The target is a nucleotidyltransferase domain-containing protein from Halomonadaceae: MATDTPEPRITLHPHHRRVWVKIGDTLLADTTRAIELRERGYQLRQYIPREDVRMDLLSRSETVTQCPFKGDASYFSFGDQADVAWSYEQPLEGMEVIEVKLAFNAEFAS

The starting binder is an antibody Fv, with heavy (HC) and light (LC) chains each numbered sequentially: VH: EVQLVQSGAEVKKPGASVKVSCKASGYTFTEYVIHWVRQAPGQGLEWIGGILALLGRTFYRRKFQGRVTMTADTSTSTVYMELSSLRSEDTAVYYCAREHDTRGYFDYWGQGTLVTVSS VL: DVQVTQSPSSLSASVGDRVTITCRSSESVKNPYGRQLLSWYLHKPGKAPQLLIYEASKRASGVPDRFSGSGSGTDFTLTISSLQPEDFATYYCQQGWKYPFTFGQGTKVEIK

Computed backbone of the complex, before any changes:
């Protein structure tokens, strides 16, 4: 008999292990307080409190995208590397724990 | 088998409203965005907007904002698109389409609904 | 808005010909997961559009292997390796990176 309670598309999990992000030789983030976002069909994403991010090295981009499930994402650039991070500054109901936290594009990080 | 079945053709006068339905089956209705796309005679495809039934969240192309309303009825797995203040240039075939997850493409389409606006 | 431009607007070709249609977006359509959110559709009069290619290069289920897609960033190509009589249609590219989702103007392929 199949279960009547399908798994949620998105789940949010405190991530207590160290998460750090480097782009080139620059450490942009280092935290033990990330929120791990798990979304069906997507790789895991770590949402990092701004206090643990070198926000002084990031610049706000004009790029904005809309996620039907999370809200509007704002983007940040690092030097001439465009849109390396994003943040939901006014997330939808149920996504409040990632409010203003930053996630980084793995393609640019090492 | 995913299916999207639309309501039948409509003939309307300028200034009227039309409400087109799109009944979904074969998948978890509330977890996918259903979009509306139209094609006027001799024209290309034009995105109108979409709705995520789970949250009732709607997204409208700016040119339709104020004239279009999309709603969903989860008990019947049906999306509705209502377009008001109709003009002759709104004559088109209207399609509903399912976006595959949030991947930005439409994997299943309704059969289309012809809306004709004439005096 | 992301503008999407197709070329050519129409073409005539014989059965068996190789056909190439290009699509250019005004900005990158790559999402943060590395997916190129560019798709191609076939549209015949009186029928719903049919998905051919998604994520720039992946064929949709049931689409013959004569259809292929390539490209990245802002420049994309649909190729039909050996045109068949049933391939007479209008082809559209579409970006799915940002709302509003936008379609190219269409390319009408006519069989000589």
């Amino acid at each position: 008999m199949a279960t009547d309670t399908p798994e949620p598309r998105i789940t949010l999990h405190p991530h207590h292990r160290r998460v750090w992000v480097k782009i080139g030789d620059t450490l942009l983030a280092d935290t033990t307080r990330a929120i791990e976002l798990r979304e069906r069909g997507y790789q895991l994403r770590q949402y990092i409190p701004r206090e643990d991010v070198r926000m002084d090295l990031l610049s706000r981009s004009e790029t904005v995208t809309q996620c039907p499930f999370k809200g509007d994402a704002s983007y940040f650039s690092f030097g001439d590397q465009a849109d390396v991070a994003w943040s939901y500054e006014q997330p939808l109901e149920g996504m409040e724990v990632i409010e203003v936290k930053l996630a980084f594009n793995a393609e640019f990080a090492s | 088998e995913v299916q999207l079945v639309q309501s039948g053709a409509e003939v309307k006068k300028p200034g009227a409203s039309v409400k087109v339905s799109c009944k979904a089956s074969g998948y978890t209705f509330t977890e996918y965005v259903i979009h509306w796309v139209r094609q006027a005679p001799g024209q290309g495809l034009e995105w109108i907007g979409g709705i995520l039934a789970l949250l009732g969240r709607t997204f409208y192309r700016r040119k339709f904002q104020g004239r279009v309303t999309m709603t969903a009825d989860t008990s019947t797995s049906t999306v509705y698109m209502e377009l008001s203040s109709l003009r002759s240039e709104d004559t088109a075939v209207y399609y509903c389409a399912r976006e595959h997850d949030t991947r930005g493409y439409f994997d299943y389409w309704g059969q289309g609904t012809l809306v004709t606006v004439s005096s | 808005d992301v503008q999407v431009t197709q070329s050519p607007s129409s073409l005539s070709a014989s059965v068996g010909d190789r056909v190439t249609i290009t699509c250019r977006s005004s900005e990158s359509v790559k999402n943060p997961y590395g997916r190129q959110l560019l798709s191609w559709y076939l549209h015949k009069p009186g029928k719903a559009p049919q998905l051919l290619i998604y994520e720039a290069s992946k064929r949709a289920s049931g689409v013959p292997d004569r259809f292929s897609g390539s490209g990245s960033g802002t420049d994309f190509t649909l190729t039909i390796s050996s045109l068949q009589p049933e391939d007479f249609a209008t082809y559209y590219c579409q970006q799915g990176w940002k709302y509003p989702f936008t379609f190219g103007q269409g390319t009408k392929v006519e069989i000589k």

The site has two main parts. A target loop presents Pro68 and Phe69 to a largely hydrophobic surface formed by HC Val33, Leu52, Phe59 and Thr102. Nearby, target Tyr42 meets CDR-H3 and CDR-L1, while target Arg9 and Arg40 pair with acidic HC residues. The structures are all computed, and each shift in binding is a model's estimate rather than a measurement.

The first mutant changes HC leucine 54 to tyrosine, leucine 55 to valine and phenylalanine 59 to methionine, all in CDR-H2. According to the model, this likely diminishes binding sharply. In the starting design both leucines graze target Phe69, and HC Phe59 rests on target Pro68. The mutant cannot be placed reliably, so I can only suspect a disturbed hydrophobic fit, without singling out one change.

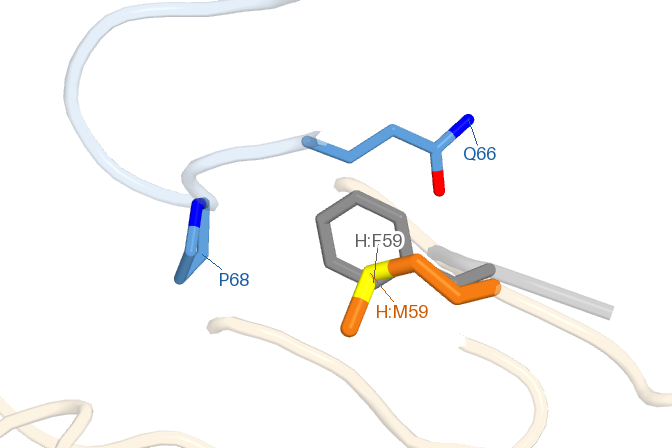
HC phenylalanine 59 to methionine beside target Gln66 and Pro68, with the old side chain gray, the new one orange and target residues blue. Each close-up shows one of several predicted models, with close polar atoms joined by dashes; only those that persist from model to model count as bonds in the text.

With HC glutamate 31 to aspartate, in CDR-H1, predicted affinity is essentially neither gained nor lost. The shorter acid still forms the salt bridge to target Arg40, and the backbone of HC Asp101 picks up a hydrogen bond to target Tyr42. Either side chain apparently has enough reach, and the starting design remains the current lead.

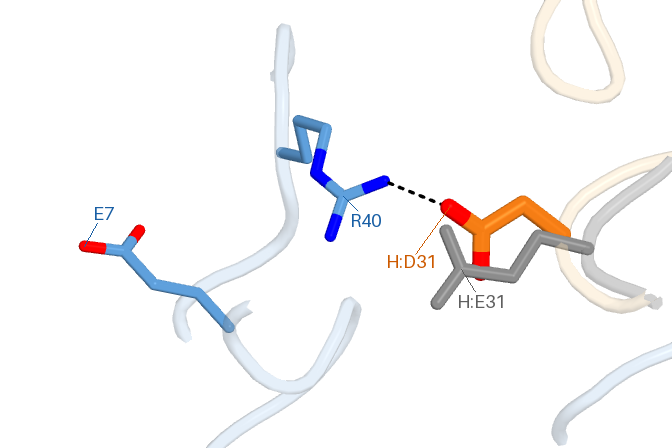
HC glutamate 31 to aspartate, with target Glu7 and Arg40.

Changing HC arginine 57 to leucine, in CDR-H2, is expected to strongly disfavor complex formation. The arginine pairs with target Asp72, hydrogen-bonds to the backbone of target Cys67 and lies against target Leu92. No dependable bound structure emerges for the mutant, but leucine could at best replace the nonpolar contact, which suggests that the polar ones matter.

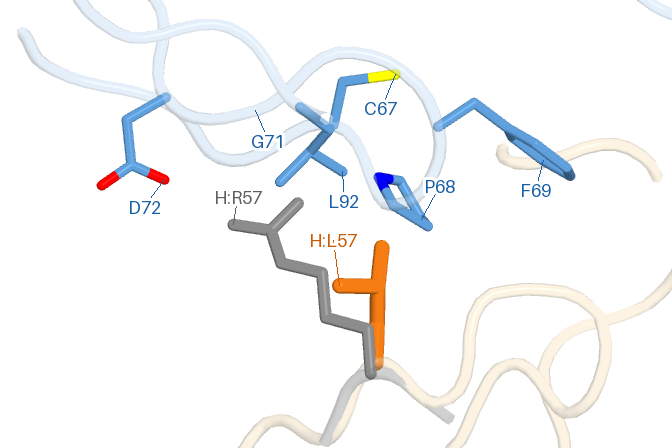
HC arginine 57 to leucine, overlaid on the earlier design's pose, with target Cys67, Pro68, Asp72 and Leu92.

Together, HC glutamate 31 to aspartate, HC leucine 52 to phenylalanine and LC lysine 30 to leucine are predicted to give a much looser binder than the current lead. HC Leu52 normally sits against target Pro68 and Phe69, and LC Lys30 pairs with target Glu107. Since the aspartate is tolerated alone, crowding by the new ring or loss of the lysine's charge is more plausible, though the mutant's placement is too uncertain to tell.

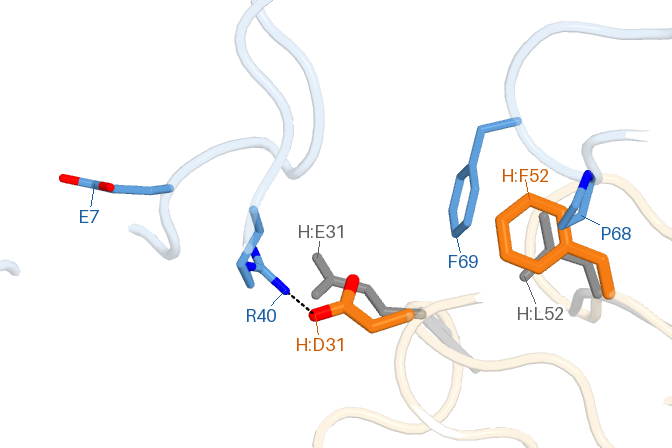
HC leucine 52 to phenylalanine and glutamate 31 to aspartate, with target Glu7, Arg40, Pro68 and Phe69.

The model indicates that LC asparagine 31 to aspartate, in CDR-L1, likely enhances binding. Neither residue holds a consistent contact with the target, but nearby LC Arg35 now settles against target Tyr42. The effect may be indirect, with the added charge adjusting how the loop sits. This mutant becomes the current lead.

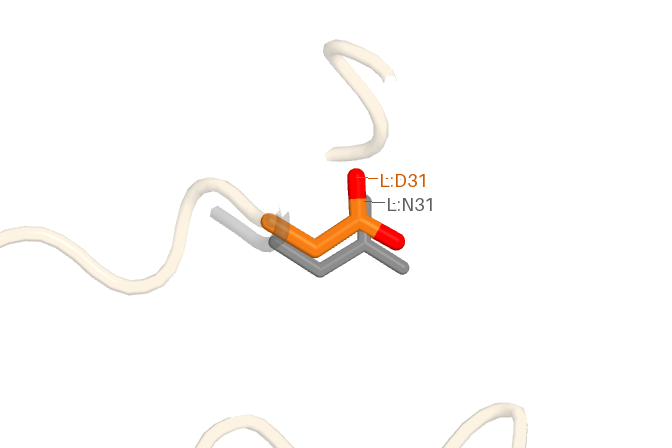
LC asparagine 31 to aspartate, with no target residue close enough to be drawn.

On changing LC tyrosine 99 to arginine, in CDR-L3, computed affinity falls. Both side chains lie against target Gln66, and the differences appear on the other chain. HC Arg57 gains contact with target Gly71 but loses a hydrogen bond that the lead makes to the target Pro68 backbone, and HC Thr102 loses its bond to target Arg9. I read this as a shift in seating, and the tyrosine stays.

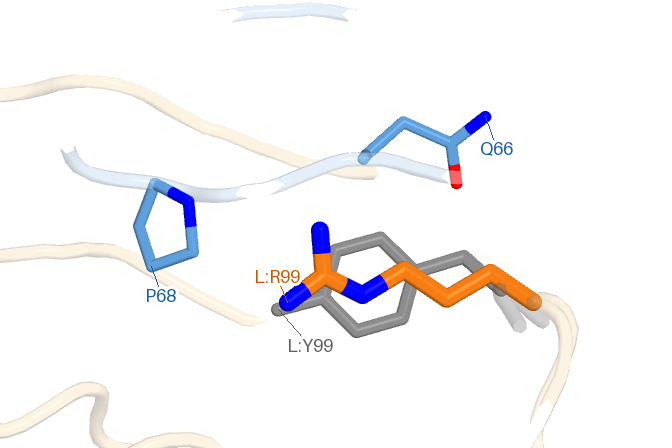
LC tyrosine 99 to arginine, with target Gln66 and Pro68.

Combining HC leucine 52 to phenylalanine with LC tyrosine 33 to phenylalanine and LC tyrosine 99 to phenylalanine heavily disfavors the modelled complex. In the lead, LC Tyr33 lies across target Tyr42, Gln43 and Arg45, but the mutant gives no trustworthy arrangement for comparison. Both mutants carrying HC Phe52 fare badly, hinting at limited room beside target Pro68 and Phe69, although the missing hydroxyls could also be responsible here.

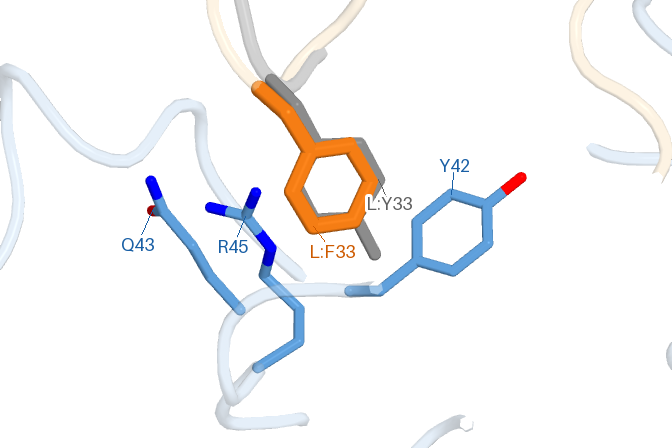
LC tyrosine 33 to phenylalanine, with target Tyr42, Gln43 and Arg45.

HC valine 33 to alanine, in CDR-H1, is expected to make the Fv a far looser binder than the current lead. The valine touches target Pro68, and without it the model finds no convincing way to dock. Alanine lacks the branching methyl groups and probably leaves a gap against the proline ring.

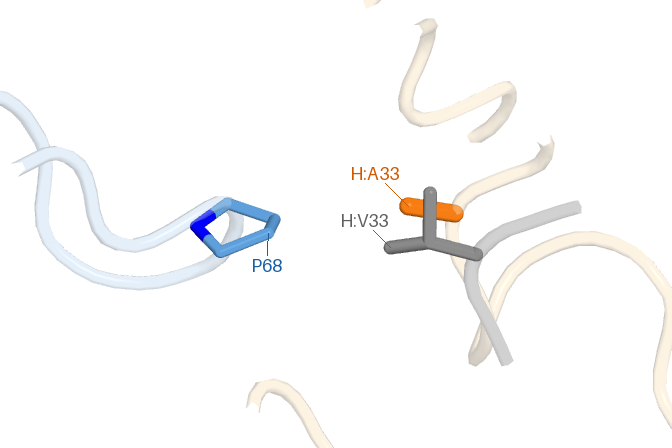
HC valine 33 to alanine, with target Pro68.

By the model's account, HC aspartate 101 to isoleucine, in CDR-H3, likely has little effect on binding. The salt bridge to target Arg9 gives way to a backbone hydrogen bond with that residue and packing along both Arg9 and Arg40. HC Thr102 loses hydrogen bonds to target Arg9 and Tyr42, while it, HC Val33 and HC Phe59 all gain packing. The exchange seems to come out even, and the lead keeps its aspartate.

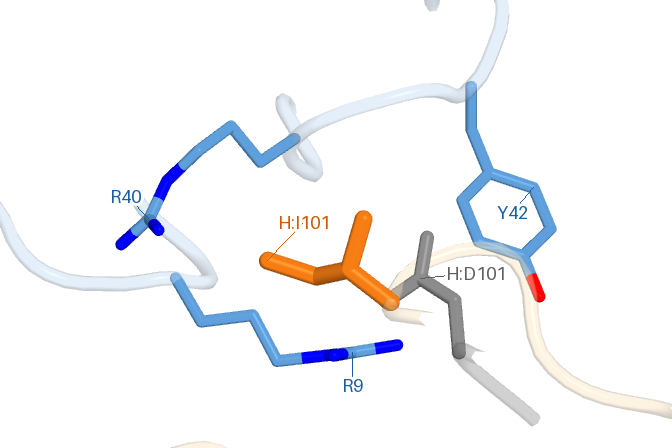
HC aspartate 101 to isoleucine, with target Arg9, Arg40 and Tyr42.

As a result of HC leucine 55 to phenylalanine, LC glutamine 36 to asparagine and LC phenylalanine 101 to leucine, predicted affinity drops. The new HC ring does reach target Phe69 and Leu92, but HC Arg57 loses both its packing and its hydrogen bond at target Pro68. Neither LC position steadily touches the target, though either could help support the loops, so the cause remains open.

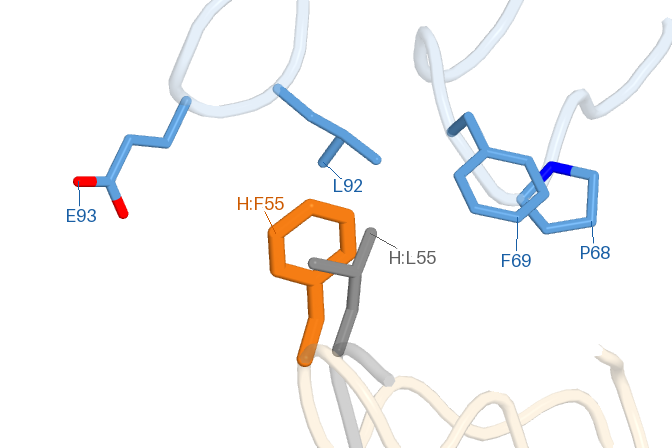
HC leucine 55 to phenylalanine, with target Pro68, Phe69, Leu92 and Glu93.

LC proline 32 to glycine, in CDR-L1, is predicted to favor complex formation. Where the lead's proline leans on target Trp86, glycine uses its backbone to hydrogen-bond with target Arg45 and the main chain of target Ala106. Removing the ring frees an amide NH and allows more conformations, which may explain the fit. HC Leu55 also meets target Phe69, the HC Thr102 backbone bonds to target Tyr42, and LC Lys30 regains its salt bridge to target Glu107. The glycine joins LC Asp31 in the current lead.

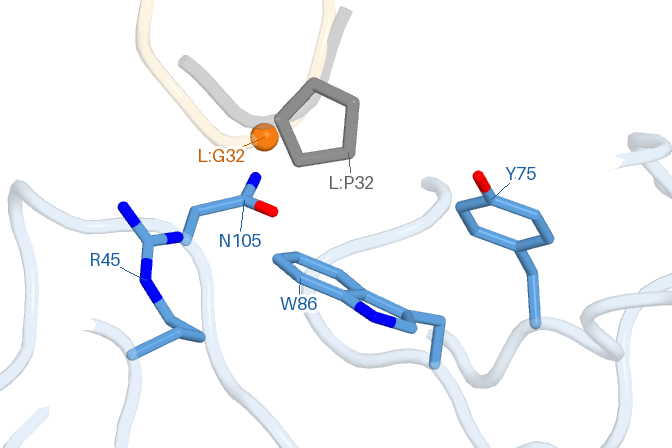
LC proline 32 to glycine, with target Arg45, Tyr75, Trp86 and Asn105.

HC phenylalanine 59 to leucine gives a binder computed to be looser than this new lead. Phenylalanine spans target Gln66 and Pro68, whereas leucine keeps only Gln66. HC Leu55 slips off target Phe69 and HC Arg57 loses its bond to the Pro68 backbone, although LC Tyr33 gains contact with target Trp86. The broad aromatic face seems better suited to covering the proline.

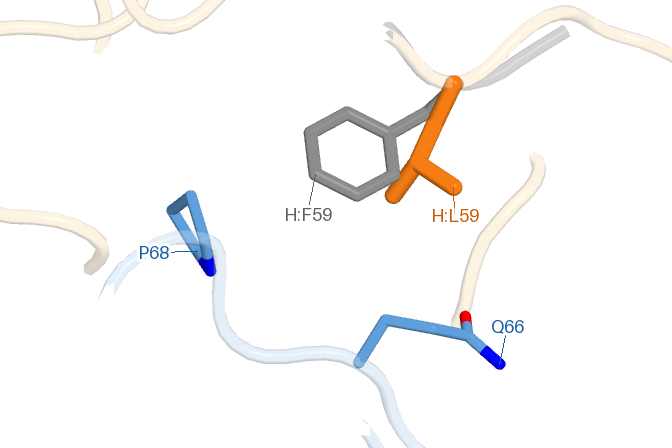
HC phenylalanine 59 to leucine, with target Gln66 and Pro68.

In the model, HC threonine 102 to aspartate, in CDR-H3, likely diminishes binding. Contact with target Pro68 and Phe69 survives, as does the backbone bond to target Tyr42, but the side-chain hydrogen bonds to target Arg9 and Tyr42 disappear. An acid might look attractive near Arg9, yet this one lands close to target Glu39, which probably repels it.

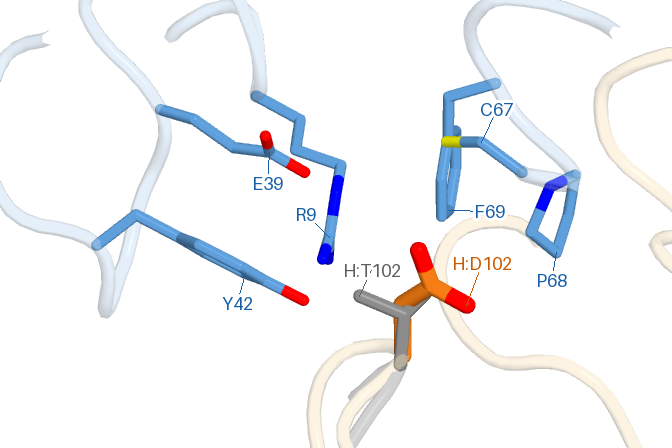
HC threonine 102 to aspartate, with target Arg9, Glu39, Tyr42, Pro68 and Phe69.

One residue along, HC arginine 103 to glutamate costs predicted affinity. Arginine donates a hydrogen bond to the backbone of target Gly41, something a carboxylate cannot do, and the glutamate merely brushes target Tyr42. LC Arg35 loses its own bond to Gly41 as well. This edge of the target appears to prefer a donor, and the lead is unchanged.

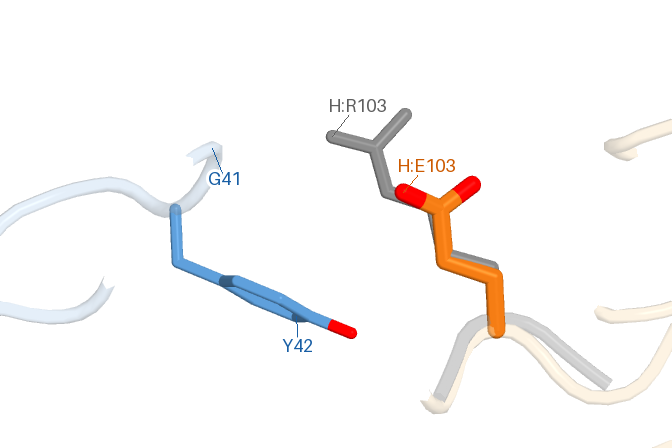
HC arginine 103 to glutamate, with target Gly41 and Tyr42.

Made together, HC aspartate 101 to glutamate, LC arginine 35 to phenylalanine and LC tryptophan 97 to arginine are expected to favor the complex. The longer acid bridges to target Arg40 as well as Arg9. LC Phe35 keeps the contact with target Tyr42 but gives up the Gly41 bond, and LC Arg97 replaces packing against target Thr65 and Tyr75 with a hydrogen bond to Tyr75. HC Arg103 also engages target Tyr42, while HC Leu55 loses target Phe69 and LC Gly32 loses target Arg45. No change can be credited alone, and all three enter the current lead.

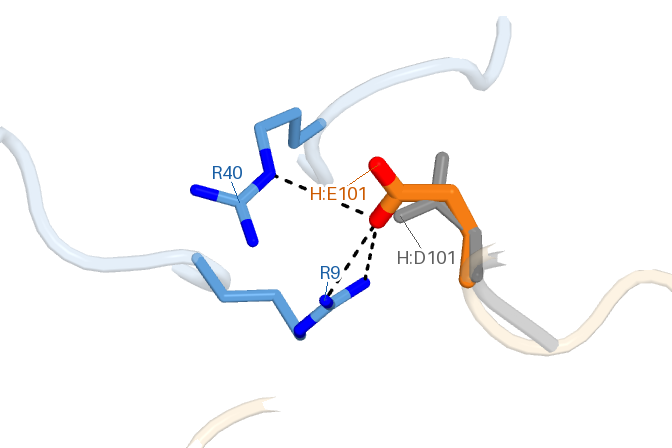
HC aspartate 101 to glutamate, with target Arg9 and Arg40.

HC arginine 57 to lysine is predicted to loosen binding relative to the current lead. Lysine still lies against target Leu92, but makes neither the salt bridge to target Asp72 nor the hydrogen bonds to the Cys67 and Pro68 backbone. Taken with the leucine mutant, this suggests that neither packing nor charge suffices, and that the position needs the guanidinium group's spread of donors.

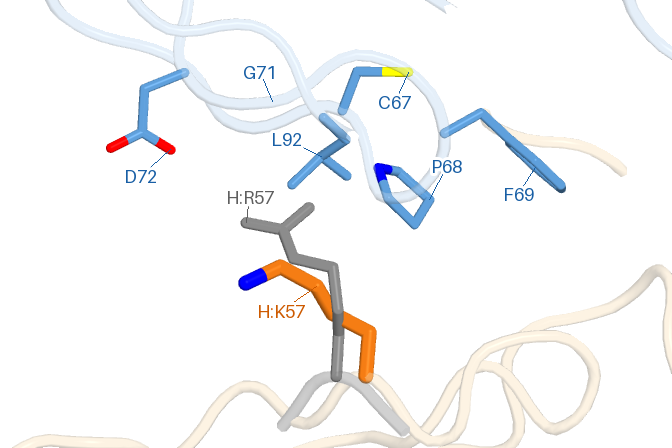
HC arginine 57 to lysine, with target Cys67, Pro68, Asp72 and Leu92.

The best design overall carries HC Glu101 with LC Asp31, Gly32, Phe35 and Arg97. Its interface is modelled with confidence, and its predicted binding is far better than that of the starting Fv.

Its sequence is: VH: EVQLVQSGAEVKKPGASVKVSCKASGYTFTEYVIHWVRQAPGQGLEWIGGILALLGRTFYRRKFQGRVTMTADTSTSTVYMELSSLRSEDTAVYYCAREHETRGYFDYWGQGTLVTVSS VL: DVQVTQSPSSLSASVGDRVTITCRSSESVKDGYGFQLLSWYLHKPGKAPQLLIYEASKRASGVPDRFSGSGSGTDFTLTISSLQPEDFATYYCQQGRKYPFTFGQGTKVEIK

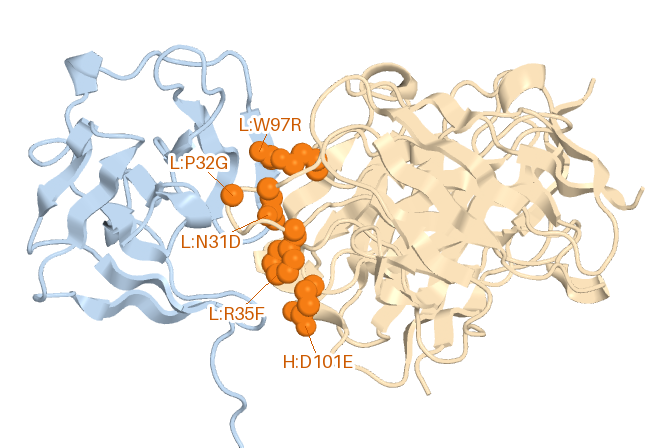
The whole final complex, with the target pale blue, the binder pale orange and side chains that differ from the start as orange spheres.

The predictions favor a close hydrophobic fit around target Pro68 and Phe69, with valine at HC 33, phenylalanine at HC 59 and, less certainly, leucine at HC 52. Arginine at HC 57 secures that loop's backbone and target Asp72. Around target Gly41 and Tyr42, they favor a neutral hydroxyl at HC 102 and arginine at HC 103. Acids suit HC 31 and HC 101, facing the target's arginines, although isoleucine is tolerated at 101.

On the LC they favor aspartate at 31, a flexible glycine at 32 and tyrosine over arginine at 99, while Phe35 and Arg97 are supported only in combination with HC Glu101. They argue against shrinking the side chains that cover target Pro68, replacing HC Arg57 even with lysine, or putting negative charge at HC 102 or 103.